# Replacements in a nanobody against a HEPN domain protein

The target is a HEPN domain-containing protein from Cytophagales.

Target sequence: MSGNVYTYMLLAEECLRDARYLLQNESYRSATVRAYYAYFDAVRALLATKNISSKSHSSIKMLFGEHFVQTGIFERADAKDFHKLFLLRQNSDYDADEEITELDAQDAVETASEFILQVEAYLRQTNFVS

Starting nanobody, numbered sequentially along its chain: DVQLVESGGGLVQPGGSLRLSCAASGFTISDYTMGWFRQAPGKEREFIGAIFRSGRVAFYAVSEKGRFTISRDNSKNTLYLQMNSLRPEDTAVYYCAALSPNAVRLLDVDYWGQGTLVTVSS

Every structure and outcome here is a computed prediction, with no laboratory measurement behind it.

## 1. V104→G

In the starting nanobody, our first parent, V104 of CDR3 rests against target E13, L16 and R17. Does V104→G improve binding?

Prediction: No, it makes binding far worse. No reliable pose emerges. Glycine probably removes useful packing and loosens the loop.

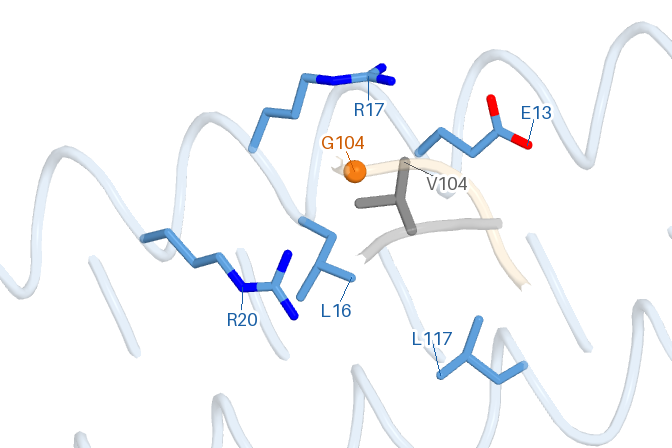
V104→G laid onto the parent's pose, with the old side chain gray, the new residue orange, and target residues including E13, L16 and R17 blue. These views use one predicted model apiece and draw its polar contacts as dashes; the text counts only contacts that most of the models share.

## 2. A103→E

The backbone of neighboring A103 hydrogen-bonds to target R20. Should you expect A103→E to boost binding?

Prediction: No, expect a steep decline. The variant cannot be placed with confidence. Glutamate near arginine sounds attractive, but this position may lack room for it.

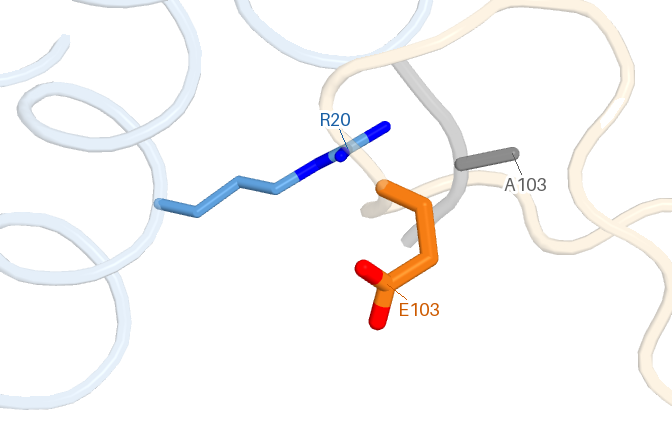
A103→E laid onto the parent's pose, beside target R20.

## 3. V104→Q

Return to V104, nestled against target E13, L16 and R17. Is V104→Q a gain-of-binding variant?

Prediction: No, it loses binding. Glutamine only grazes target R17, and the pose shifts. Binder Y60 and L106 gain packing with target A121 and I116, respectively, but binder R105 loses target E13, and L106 loses its backbone hydrogen bond to target E120. A long side chain seems to fit poorly here.

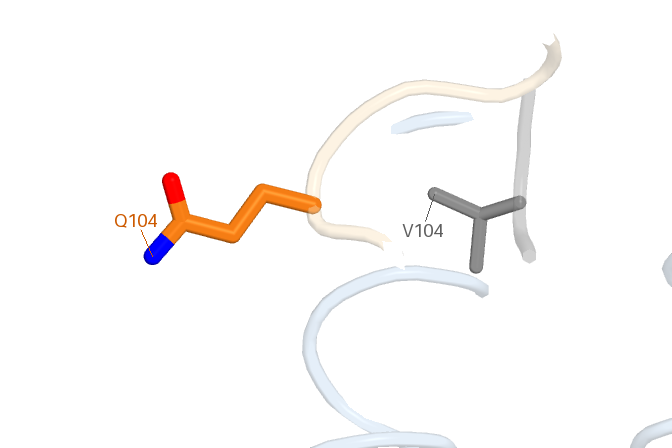
V104→Q, with the parent laid onto the variant's pose and no target residues drawn.

## 4. S54→D, R56→T, V104→P, R105→Y

In CDR2, S54 hydrogen-bonds to target E114, while R56 pairs with target D78 and hydrogen-bonds to Q118. In CDR3, V104 lies against target E13, L16 and R17, and R105 forms a salt bridge with that same E13. Is the combination of S54→D, R56→T, V104→P and R105→Y affinity-enhancing, affinity-reducing or neutral?

Prediction: Strongly affinity-reducing. There is no dependable pose, and no single replacement can be blamed. Removing two positive charges and adding a negative one plausibly suits this acidic surface badly.

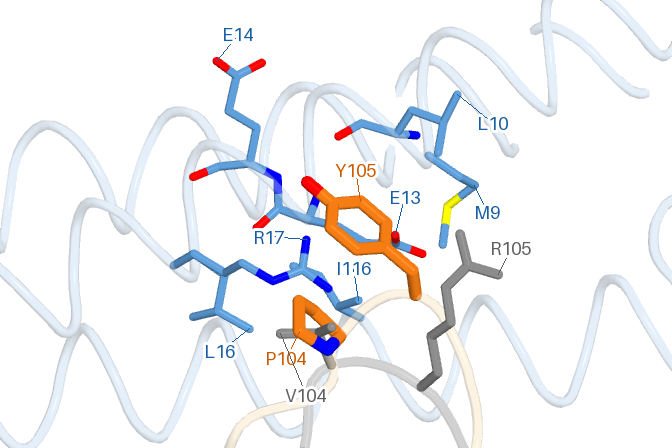
R105→Y and V104→P laid onto the parent's pose, near target L10, E13, L16 and R17.

## 5. F52→D

The ring of F52, in CDR2, lies across target E114, L117 and Q118. How would F52→D change engagement with the target?

Prediction: It greatly weakens engagement. The pose becomes uncertain. Aspartate likely sacrifices the ring's packing while bringing negative charge toward target E114.

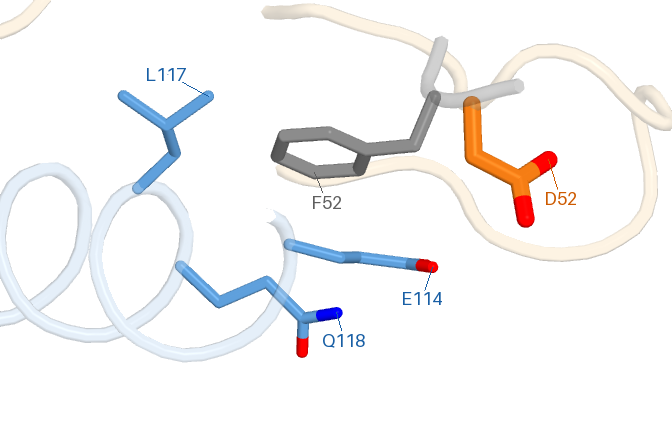
F52→D laid onto the parent's pose, with target E114, L117 and Q118.

## 6. T33→V, F52→W, P101→G, L107→I

T33 of CDR1 brushes target L117, and binder F52 covers target E114, L117 and Q118. In CDR3, P101 grazes target R20, and L107 has no lasting contact. Which bin fits T33→V, F52→W, P101→G and L107→I together: stronger binder, weaker binder or no change?

Prediction: Much weaker binder. No trustworthy pose is found. Tryptophan may crowd the target helix, or glycine may slacken CDR3, but the effects cannot be separated.

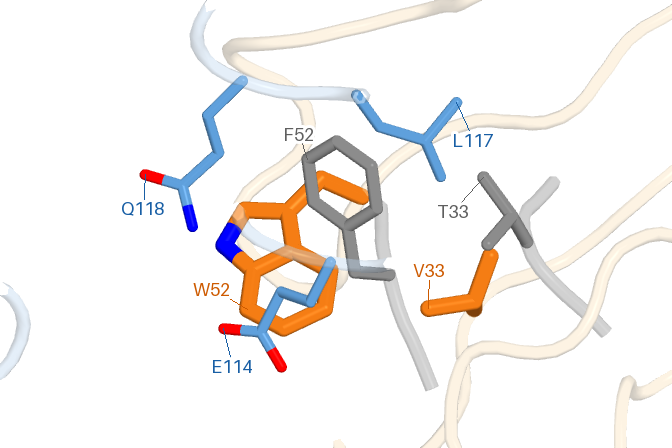
F52→W and T33→V, with target E114, L117 and Q118.

## 7. L107→T

The parent is still the starting design, whose L107 makes no steady contact with the target. Does L107→T improve binding?

Prediction: Yes, and this variant becomes the parent. Threonine lightly touches target R124, and binder R105 gains packing against target E120. A small polar side chain may suit these charged surroundings better than leucine.

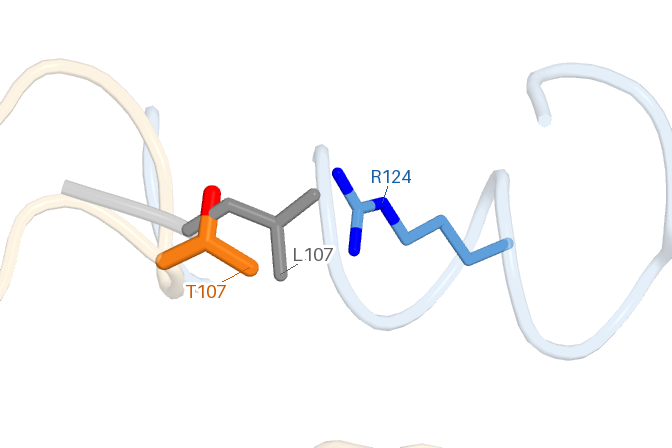
L107→T beside target R124.

## 8. R105→K

Binder R105 now forms a salt bridge with target E13 and leans on E120. Should you expect R105→K to boost binding?

Prediction: No, expect essentially no change. Lysine keeps both interactions and also packs against target E13, suggesting that either long, positive side chain serves. The parent retains arginine.

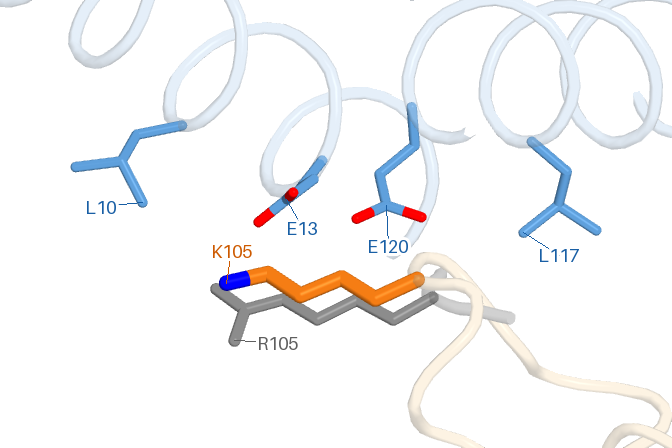
R105→K among target L10, E13, L117 and E120.

## 9. A103→S

Binder A103 meets target R20 through a backbone hydrogen bond. Should A103→S be considered a gain-of-binding variant?

Prediction: No, it loses binding heavily. Serine only skims target R20, S113 and L117, without the hydrogen bond. These contacts hardly explain so large a loss, though the site may tolerate little added size or polarity.

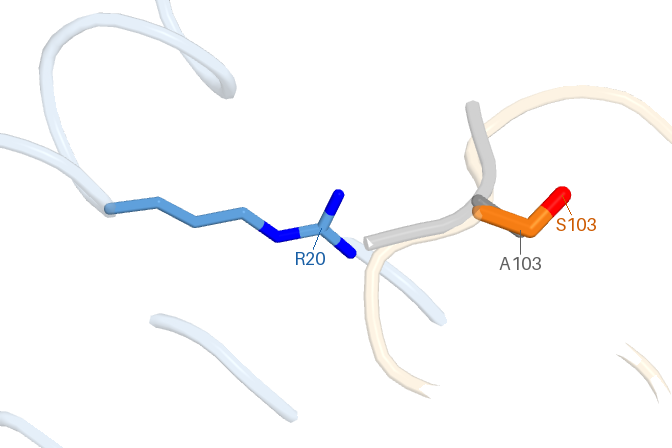
A103→S beside target R20.

## 10. L106→Y

L106 of CDR3 sits against target L117, E120 and A121, with its backbone hydrogen-bonded to E120. Would you classify L106→Y as affinity-enhancing, affinity-reducing or neutral?

Prediction: Affinity-reducing. Tyrosine packs against target E120, A121 and R124 and hydrogen-bonds to R124, but the backbone bond disappears. Elsewhere, binder R56 trades target E75 and Q118 for D81, and binder A58 and Y60 gain packing. The bulky ring probably displaces the loop, outweighing the added contacts.

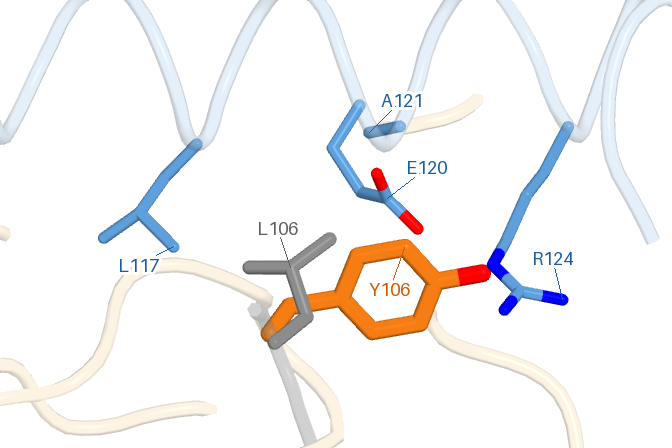
L106→Y with target L117, E120, A121 and R124.

## 11. R105→L

Binder R105 pairs its charge with target E13 and rests against E120. How would R105→L change engagement with the target?

Prediction: It weakens engagement sharply. Leucine keeps the packing but cannot form the salt bridge. Binder R56 switches from target E75 to D81, and binder Y60 reaches target A121. The lost charge pair is the likely cause, at least in this otherwise unchanged loop.

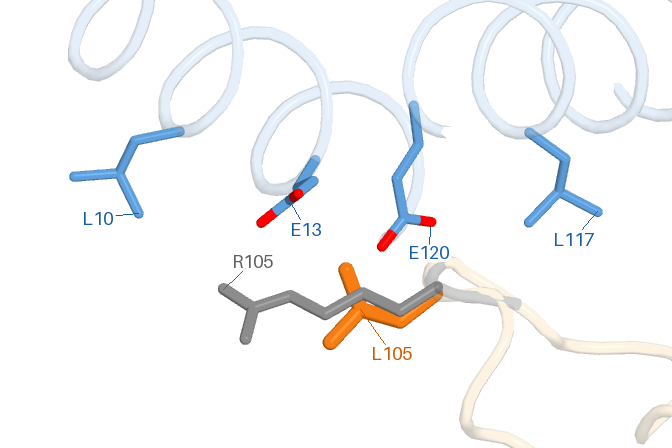
R105→L among target L10, E13, L117 and E120.

## 12. N102→K, V104→T, R105→L, L106→V

Along CDR3, N102 bonds through its backbone to target R20, and V104 touches target E13, L16 and R17. Binder R105 engages target E13 and E120, and binder L106 meets target L117, E120 and A121. Where would you sort the combination of N102→K, V104→T, R105→L and L106→V: stronger binder, weaker binder or no change?

Prediction: No appreciable change, so the parent stays. Binder K102 and V106 keep their backbone bonds and pack against target R20 and A121, respectively. Binder T104 lies against target E13 and I116, while L105 retains only target E120. Since R105→L alone is so costly, something among the other replacements apparently compensates.

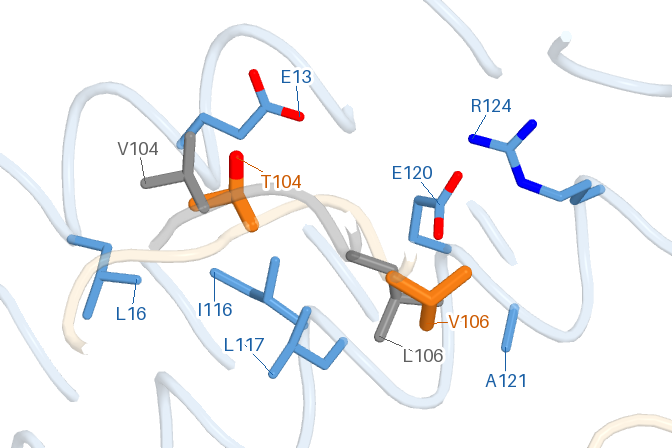
V104→T and L106→V, with target residues including E13, I116, E120 and A121.

## 13. L106→V

The parent's L106 still contacts target L117, E120 and A121. Does L106→V alone improve binding?

Prediction: Yes, and the replacement is carried forward. Valine keeps the backbone bond to target E120 but packs less, and binder A103 loses its bond to target R20. The contacts do not explain the gain. Perhaps a compact, beta-branched residue steadies the loop.

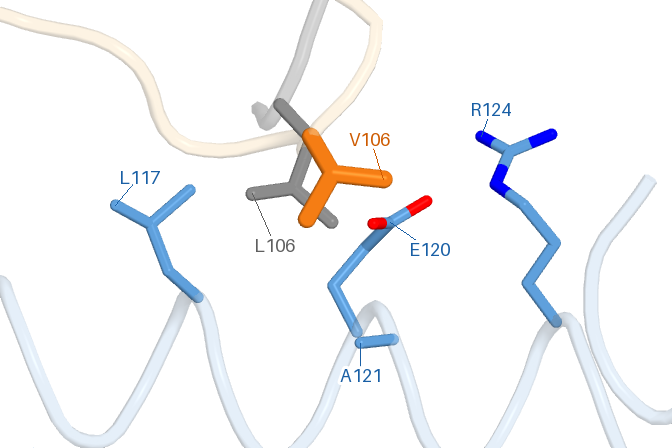
L106→V with target L117, E120, A121 and R124.

## 14. T33→N, V57→G, N102→E, V104→T

In this parent, T33 of CDR1 and V57 of CDR2 lack steady contacts. Binder N102 packs against target R20 and bonds to it through the backbone, while V104 touches target E13. Should you expect T33→N, V57→G, N102→E and V104→T together to boost binding?

Prediction: Yes, a boost is likely, and all four enter the parent. Binder T104 hydrogen-bonds to target E13 and packs against E13 and I116. Binder E102 keeps only the packing with target R20, N33 grazes target L117, and G57 makes no lasting contact.

CDR2 also changes partners: its R56 leaves target D78 for D107 and E114, and its F59 takes over from F52 against target L117. Threonine at 104 plausibly helps by adding a hydroxyl to a valine-like shape, but no replacement can be credited alone.

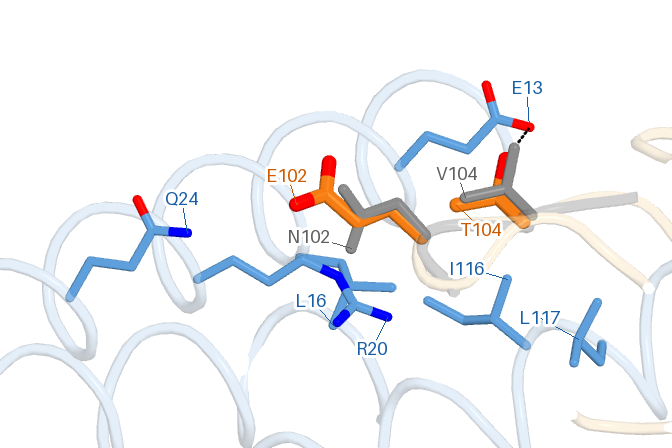
V104→T and N102→E, with target residues including E13, R20 and I116.

## 15. E102→N, T104→V, V106→L, T107→L

Binder E102 rests on target R20, while binder T104, the V106 backbone and T107 hydrogen-bond to target E13, E120 and R124, respectively. Do E102→N, T104→V, V106→L and T107→L, which restore the starting CDR3, make a gain-of-binding variant?

Prediction: No, it loses binding, and the parent stays. Binder N102 regains its backbone bond to target R20, and L106 keeps valine's contacts. Binder V104 and L107 pack against target E13 and R124 without hydrogen bonds, and framework S63 loses its bond to target Q125. The missing hydroxyls may matter, as may the larger residue at 106.

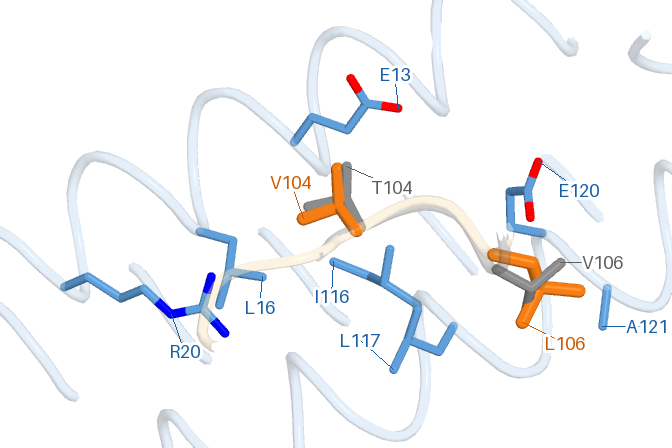
T104→V and V106→L, with target residues including E13, I116, E120 and A121.

## What this target wants from a binder

The best design is variant 14, predicted to bind far better than the start and with a confidently modelled interface. It carries T33→N, V57→G, N102→E, V104→T, L106→V and L107→T.

Final sequence: DVQLVESGGGLVQPGGSLRLSCAASGFTISDYNMGWFRQAPGKEREFIGAIFRSGRGAFYAVSEKGRFTISRDNSKNTLYLQMNSLRPEDTAVYYCAALSPEATRVTDVDYWGQGTLVTVSS

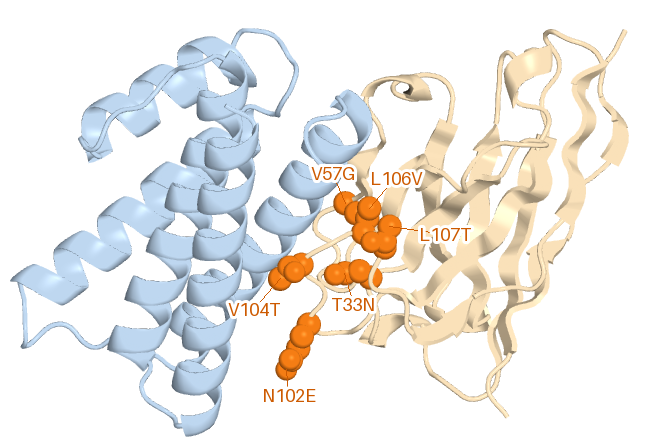
The final complex, with the target pale blue, the binder pale orange and side chains that differ from the start as orange spheres.

Against this mostly helical site, the predictions favor compact side chains in CDR3: alanine at 103, threonine or valine at 104 facing target E13, valine at 106 with its backbone bonded to target E120, and threonine at 107 beside target R124. Position 105 prefers arginine or lysine to pair with target E13, although other replacements can offset that charge's loss.

In the modelled CDR2, aromatic F52 and F59 cover the target helix from E114 to A121, while R53, S54 and R56 meet the acidic target residues D107, E110 and E114. Framework F47, V62, S63 and K65 extend the interface, though no variant tests them.

The predictions disfavor aspartate at binder position 52, serine or glutamate at 103, glycine or glutamine at 104, leucine as a lone replacement at 105, and tyrosine's bulky ring at 106.